# Nanobody variants against a ParE-like toxin

The target was the ParE-like toxin of a type II ParDE toxin-antitoxin system from Algoriphagus.

Target sequence: MNFEIKEEARRDLLIAFSYYEDASADLGEKFFKAIEVAFAFITKSPESYQVKRGSYREFRIRKFPFLIVYSIDSDSIVVYSVFNTWKNPNKKP

Starting nanobody, numbered sequentially along the chain: EVQLVESGGGLVQTGDSLRLSCAASGSTFGIYIMAWFRQAPGKQRELVARVFSNGATQYADFAKVRFTISRDTAKQTVYLQMSSLRPEDTAVYYCAVHKDYDDYWGQGTQVTVSS

Folding the sequences together gives this model.
Amino acid sequence: MNFEIKEEARRDLLIAFSYYEDASADLGEKFFKAIEVAFAFITKSPESYQVKRGSYREFRIRKFPFLIVYSIDSDSIVVYSVFNTWKNPNKKP
Amino acid sequence: EVQLVESGGGLVQTGDSLRLSCAASGSTFGIYIMAWFRQAPGKQRELVARVFSNGATQYADFAKVRFTISRDTAKQTVYLQMSSLRPEDTAVYYCAVHKDYDDYWGQGTQVTVSS
Repeated sequence: MNFEIKEEARRDLLIAFSYYEDASADLGEKFFKAIEVAFAFITKSPESYQVKRGSYREFRIRKFPFLIVYSIDSDSIVVYSVFNTWKNPNKKP
Repeated sequence: EVQLVESGGGLVQTGDSLRLSCAASGSTFGIYIMAWFRQAPGKQRELVARVFSNGATQYADFAKVRFTISRDTAKQTVYLQMSSLRPEDTAVYYCAVHKDYDDYWGQGTQVTVSS
């Protein structure tokens, strides 16, 4: 199964990393590690997590208030955004 | 599993100081982030400050000089010390906690700053 990260999601990750790294270099690294673990879970069991809004699915990230928003398109997992649940709780893709 | 109770809000005058407290109870082991948010009438909720389990802090630009967040790990309590309060600081202040995969929110405490 292919795995694609859309440009918006890549920007989300960079912004979040920079934000945590400004607080402490340790936090930036911990954030990326949490993302790696989340992507591994999604890749292993992509249909186990579901969102009721259309075909989009959400995966909650451990330790950090973020969601990974993704879908399954044929044989591809497509990550659309990495949403900060504390920045704007009413805005989800 | 986690319950948050804010206190310390009220009506104060411009220039006053106020200390908000938020006590976390229930399944509090493993709280990674504690934070204060605020929401003024007609506005979106915005971050004021947060503190991480390693002691690092981050502040919104408007809060950097006048507000201080601190954490008492033994009591699982987070504080917001607010100084030199202005009418534009009038809002409901919310405590928030991120534990594992979940966000927890308090009920909010009203802070009103009069001229």

All structures were computed, and every gain, loss or tie in binding was a prediction rather than a measurement.

## H98->I

When H98->I was introduced, the predicted complex was about as tight as that of the baseline, the starting nanobody. In CDR3, H98 lay against the target's K63, F64, P65 and W86 and hydrogen-bonded to the F64 backbone. Isoleucine lost F64 but kept the rest. Nearby, the binder's D103 traded a hydrogen bond to the target's T85 for a salt bridge with R60. Nonpolar bulk apparently sufficed here, perhaps helped by that trade. The baseline kept H98.

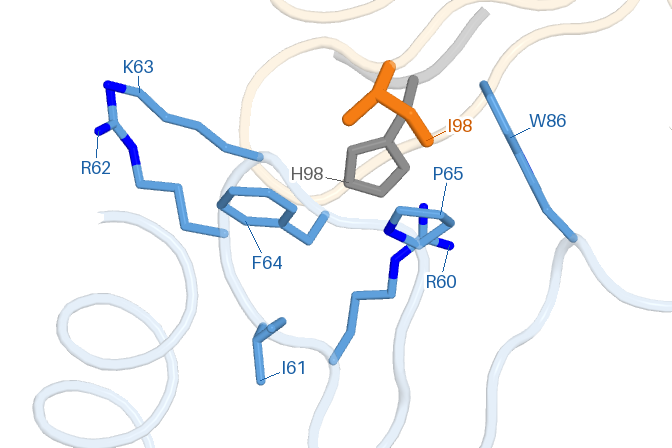
H98->I beside target residues K63, F64, P65 and W86, with the old side chain gray, the new one orange and the target blue. In every panel, a dashed line is a polar contact in that particular model; some don't hold up in repeat predictions, and the text doesn't count them.

## Y32->L, A56->H and D100->Q

Assessed together, these replacements were predicted to fall far below the baseline. Y32 in CDR1 had rested against the target's L27, K63 and F64, and A56 in CDR2 against A23. D100 in CDR3 had formed a salt bridge with the target's R62 and a backbone hydrogen bond with K63. The variant could not be placed reliably, so its contacts were unknown. Glutamine's lack of charge was one possible cause.

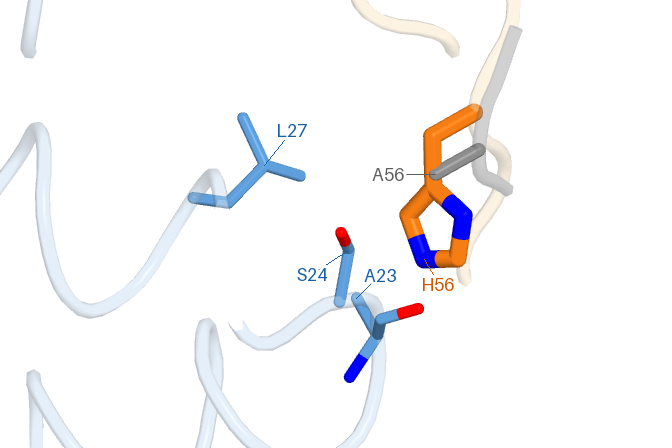
A56->H near target residues A23, S24 and L27.

## F52->N and D102->E

Of the baseline and this variant, the baseline was by far the better predicted binder. F52 in CDR2 had covered the target's Y20 and L27, while D102 in CDR3 only grazed R60. No dependable binding geometry emerged. Small, polar asparagine may have covered that hydrophobic patch poorly, though the longer glutamate could also have contributed.

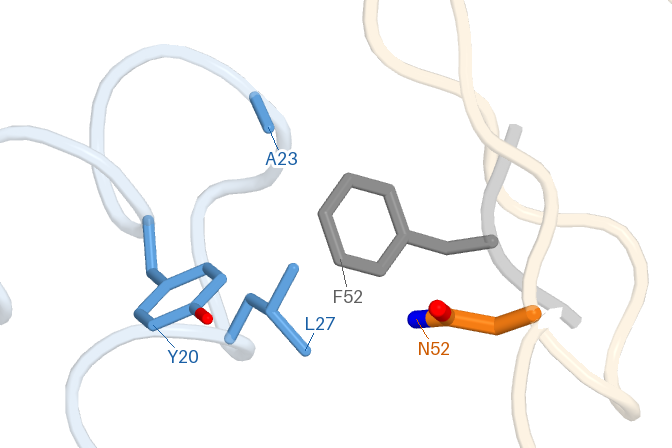
F52->N near target residues Y20, A23 and L27.

## Y32->D, M34->A and N54->D

This variant brought no predicted gain or loss, and the baseline stood. D32 kept contact with the target's K63 but gave up L27 and F64. In CDR2, D54 lost asparagine's hydrogen bond to the target's S24, and the binder's A56 slipped away from A23. Position 34 had no lasting target contact with either side chain. The tyrosine at 32 thus looked dispensable, although opposing effects could have cancelled.

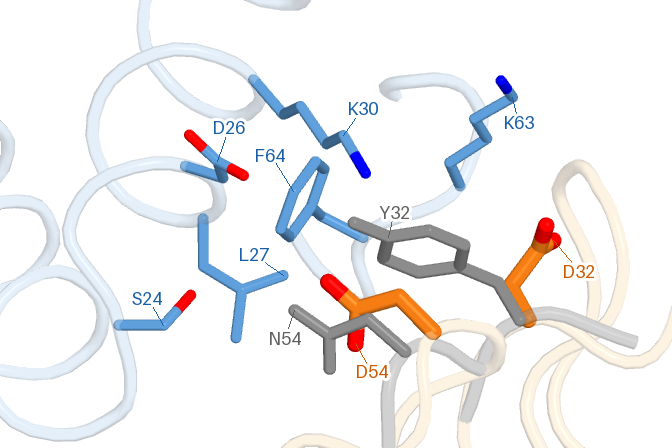
Y32->D and N54->D near target residues S24, L27, K63 and F64.

## Y32->D and F52->H

The binder with this pair was predicted to outbind the baseline by a wide margin, and it became the new baseline. D32 again let go of the target's L27 and F64, but this time formed a salt bridge with K63. H52 preserved phenylalanine's contacts with the target's Y20 and L27, as suits another flat aromatic ring.

The new charge pairing was a plausible source of the gain. However, Y32->D had just appeared in a tie with different partners, and neither replacement was tested alone, so the credit belonged to the pair.

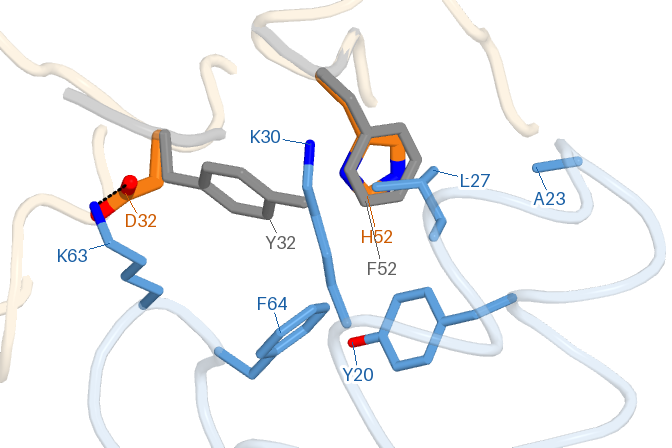
Y32->D and F52->H near target residues Y20, L27, K63 and F64.

## A35->F, R50->M and T57->Y

When these replacements were introduced, the modelled complex was much weaker. A35 in CDR1 had touched the target's W86, and phenylalanine reached P65 as well. R50 in CDR2 had hydrogen-bonded to the target's Y19 and Y20 and leaned on Y19 and W86, whereas methionine offered only nonpolar contact with the tyrosines. Position 57 stayed peripheral.

The binder's L47 and W105 gained contacts with Y19 and W86, respectively, but its I33 lost P65 and W86, and its H52 lost Y20. The added bulk may have displaced an existing fit, and the missing hydrogen bonds may have compounded that.

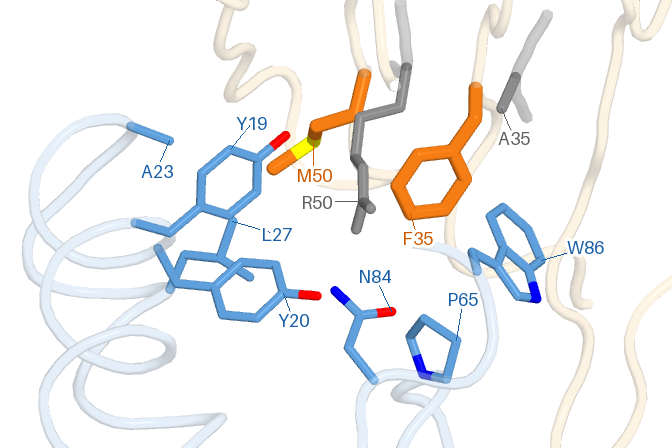
R50->M and A35->F near target residues Y19, Y20, P65 and W86.

## A35->T and D102->S

Assessed as a pair, these replacements greatly underperformed the baseline in the prediction. Threonine still touched the target's W86, as alanine had. In this baseline D102 formed a salt bridge with the target's R60, and serine made no lasting contact in its place. The lost charge pair was the visible difference, but a branched side chain might also have crowded W86.

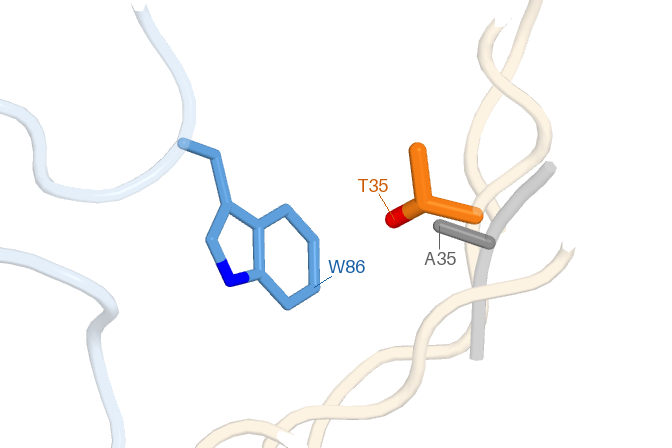
A35->T beside target residue W86.

## A96->L, D100->Y and D103->S

Between the baseline and this CDR3 variant, the prediction strongly favored the baseline. A96 and D103 had both bordered the target's W86, with D103 also hydrogen-bonding to it, while D100 held R62 and K63. The variant had no trustworthy placement. Tyrosine could not supply the charge for R62, and leucine may have been too large beside W86, but the effects could not be separated.

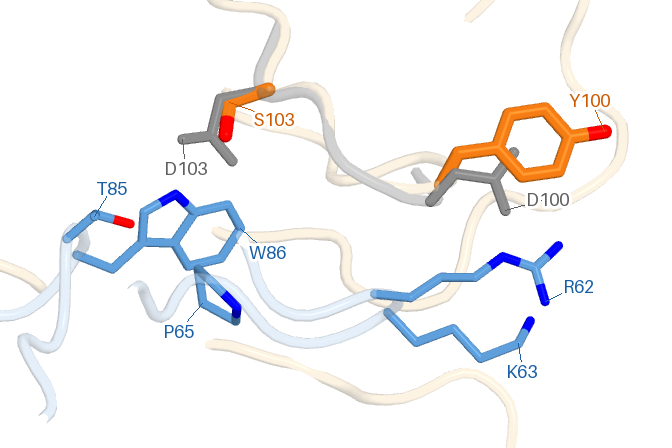
D100->Y and D103->S, laid onto the baseline's pose, near target residues R62, K63 and W86.

## S53->N and Y101->L

This variant came out about even in predicted binding and was not carried forward. Position 53 in CDR2 had no persistent target contact before or after. Y101 in CDR3 had lain along the target's R60, I61 and R62, with a backbone hydrogen bond to R60. Leucine lost that bond and I61 but still met both arginines, suggesting that an aliphatic side chain could stand in for the ring.

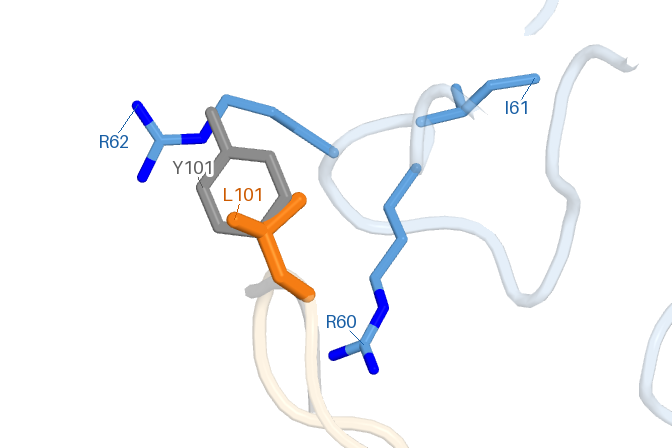
Y101->L beside target residues R60, I61 and R62.

## D100->W, Y101->T and D103->Y

The binder with these replacements was predicted to fall well short of the baseline. The original residues had engaged the target's R60 to K63 stretch and W86, and no credible complex was found without them. Removing both negative charges and adding large rings probably suited this arginine- and lysine-rich surface poorly.

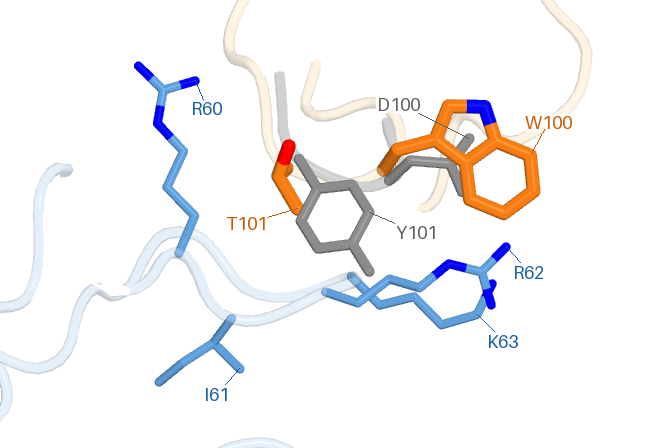
Y101->T and D100->W, laid onto the baseline's pose, near target residues R60, I61, R62 and K63.

## N54->H, Y101->D and D102->Y

When these replacements were made, the predicted complex was far weaker, with no well-defined arrangement. N54 had hydrogen-bonded to the target's S24 and touched L27. The other replacements swapped the order of the tyrosine lying along the target's R60 to R62 and the aspartate paired with R60. Because that swap preserved net charge, placement seemed to matter, although H54 could also have been responsible.

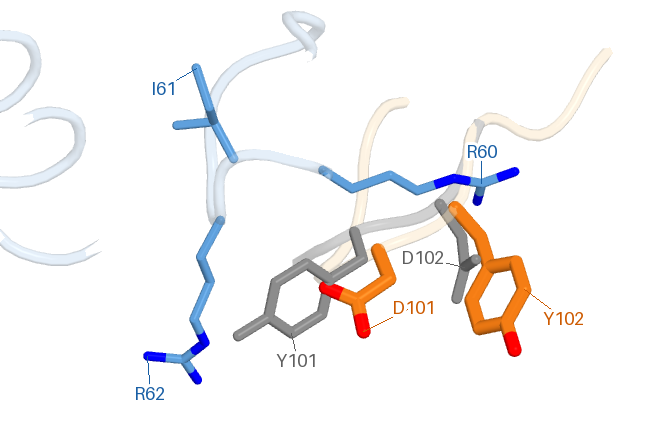
Y101->D and D102->Y, laid onto the baseline's pose, near target residues R60, I61 and R62.

## F29->D, Y101->L and D103->S

Assessed together, these replacements were predicted to outperform the baseline, and all were carried forward. L101 met the target's R60 and R62 and this time kept the backbone hydrogen bond to R60, losing only I61. S103 both touched and hydrogen-bonded to the target's W86, as aspartate had, so charge appeared unnecessary there. Position 29 in CDR1 made no lasting contact in either form. With nothing added at the interface, the contacts did not explain the gain.

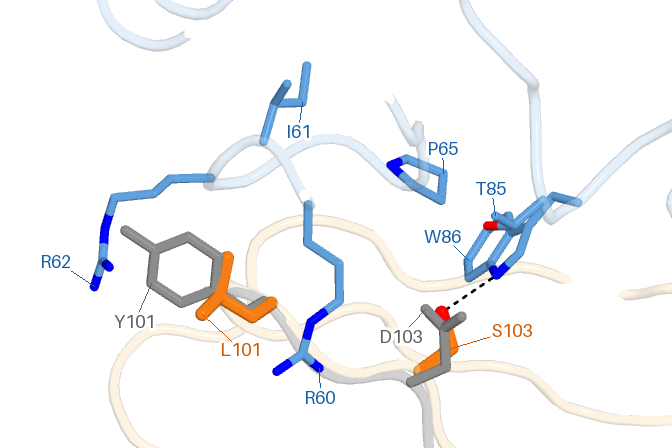
Y101->L and D103->S near target residues R60, R62 and W86.

## R50->W, A56->N and D100->W

Of the new baseline and this variant, the baseline was expected to bind far better. R50 had hydrogen-bonded to the target's Y19 and Y20, A56 had brushed A23, S24 and L27, and D100 had paired with R62. The variant's position on the target was unresolved. Either tryptophan might have been too bulky, and once again the charge at 100 was gone.

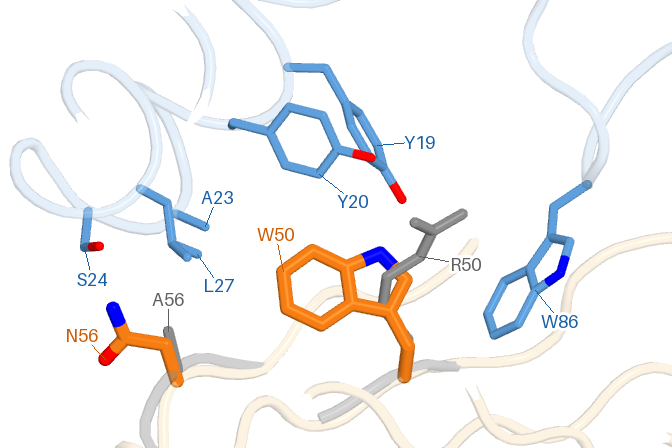
R50->W and A56->N, laid onto the baseline's pose, near target residues Y19, Y20, A23 and W86.

## D100->G

The D100->G variant was dropped, with far worse predicted binding and no reliable placement. This single replacement isolated the aspartate. Glycine removed the carboxylate that paired with the target's R62, and its flexibility may also have loosened the backbone that bonded to K63. Since glycine adds no bulk, losing D100 could be enough to explain the earlier setbacks involving this position.

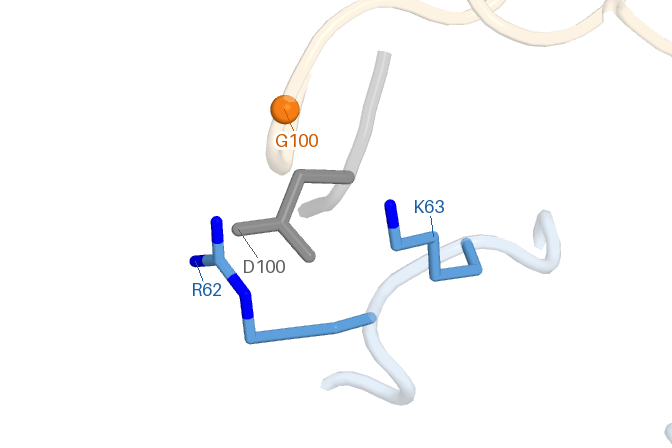
D100->G beside target residues R62 and K63.

## R50->Q

The binder with R50->Q was predicted to outbind the baseline and took its place. Arginine had hydrogen-bonded to the target's Y19 and Y20 and pressed against Y19 and W86. Glutamine kept just the hydrogen bond to Y19, so the gain came with less contact. A shorter, neutral side chain may be cheaper to bury and better suited to a positively charged target surface. Methionine had also been neutral, but it lacked the hydrogen bond and came with other replacements.

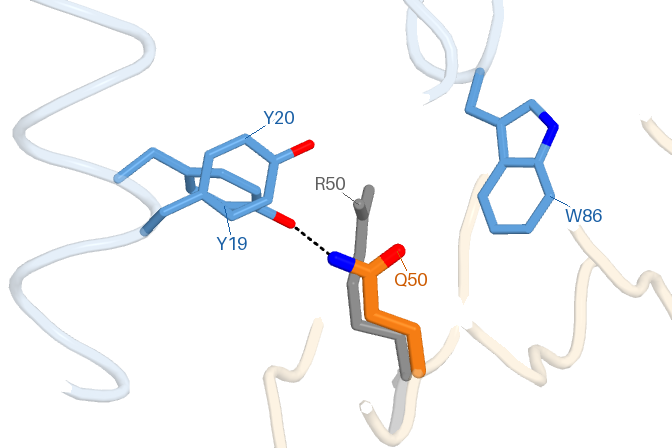
R50->Q near target residues Y19, Y20 and W86.

## H98->E and D100->E

When both glutamates were introduced, the computed complex was much weaker and its geometry uncertain. H98 had nestled among the target's K63, F64, P65 and W86, a largely nonpolar setting that had accepted isoleucine but might resist a charge. E100 retained the charge needed for the target's R62, though with a longer reach. Either could have been at fault, so whether glutamate alone could serve at 100 remained open.

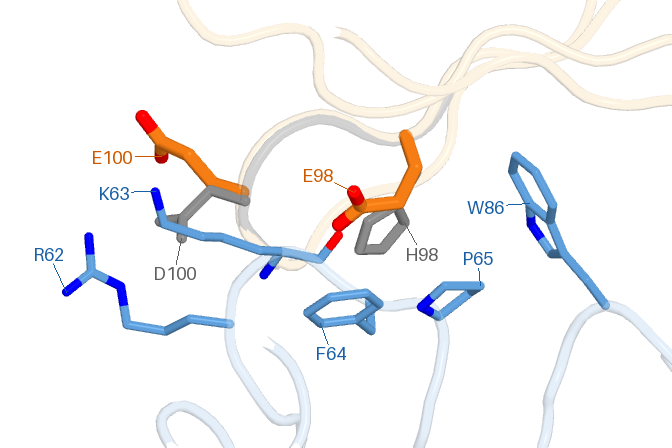
H98->E and D100->E, laid onto the baseline's pose, near target residues R62, K63, F64, P65 and W86.

## I33->P

Assessed alone, I33->P underperformed the baseline in predicted binding and was not kept. In CDR1, isoleucine had spanned the target's P65 and W86, whereas proline reached only W86. The binder's D32 also lost the target's K63, and its N54 lost L27. Proline's constrained backbone may have shifted the loop, spreading the effect beyond its own side chain.

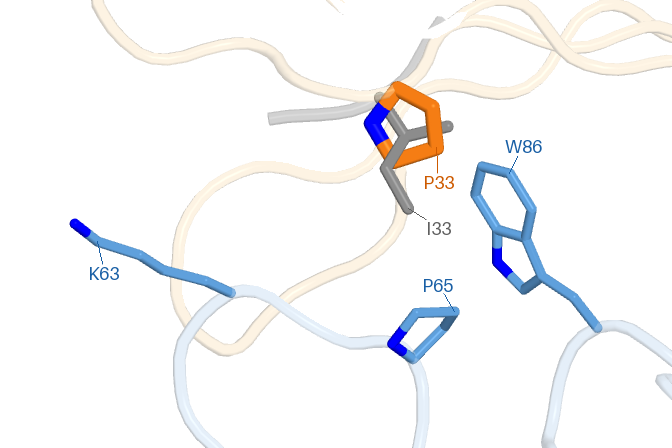
I33->P near target residues K63, P65 and W86.

## The final design

The best design was the baseline established by R50->Q, which also carried F29->D, Y32->D, F52->H, Y101->L and D103->S. It was predicted to bind far better than the starting nanobody, with a confidently modelled interface.

Final sequence: EVQLVESGGGLVQTGDSLRLSCAASGSTDGIDIMAWFRQAPGKQRELVAQVHSNGATQYADFAKVRFTISRDTAKQTVYLQMSSLRPEDTAVYYCAVHKDLDSYWGQGTQVTVSS

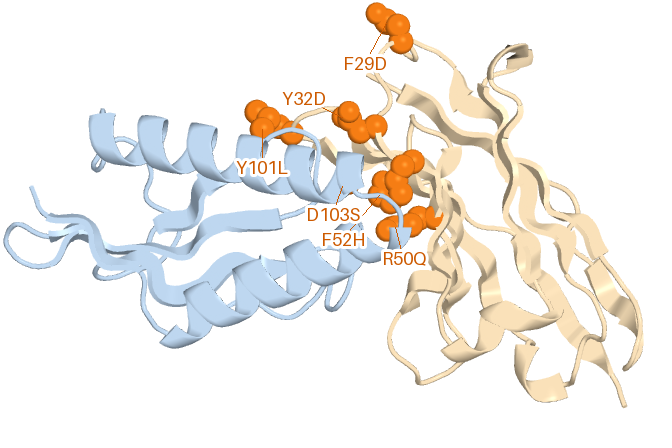
The whole final complex, with the target pale blue, the binder pale orange and the side chains that differ from the start as orange spheres.

## What the predictions favored

Along the target's R60 to K63 stretch, the predictions favored precisely placed aspartates. The binder's D100, paired with R62, had the strongest support. D102 paired with R60, and every variant replacing it fared much worse, though always alongside other replacements. Between them, leucine or tyrosine served at 101. D32 touched the target's K63, but its salt bridge was absent from the final model.

Around the target's P65 and W86, the favored binder residues were I33, F37, small alanines at 35 and 96, histidine or isoleucine at 98, and a hydrogen-bonding residue such as serine at 103.

Along the target's Y19 to L27 region, the predictions favored glutamines at binder positions 50 and 58 for hydrogen bonds to Y19, a histidine ring at 52 over Y20 and L27, N54 against S24, and a small A56 beside A23.

The clearest things to avoid were losing D100 and putting proline at 33. On weaker evidence from combined replacements, the predictions also disfavored enlarging 35, 56 or 96, removing the ring at 52, placing a charge at 98, and making 50 hydrophobic.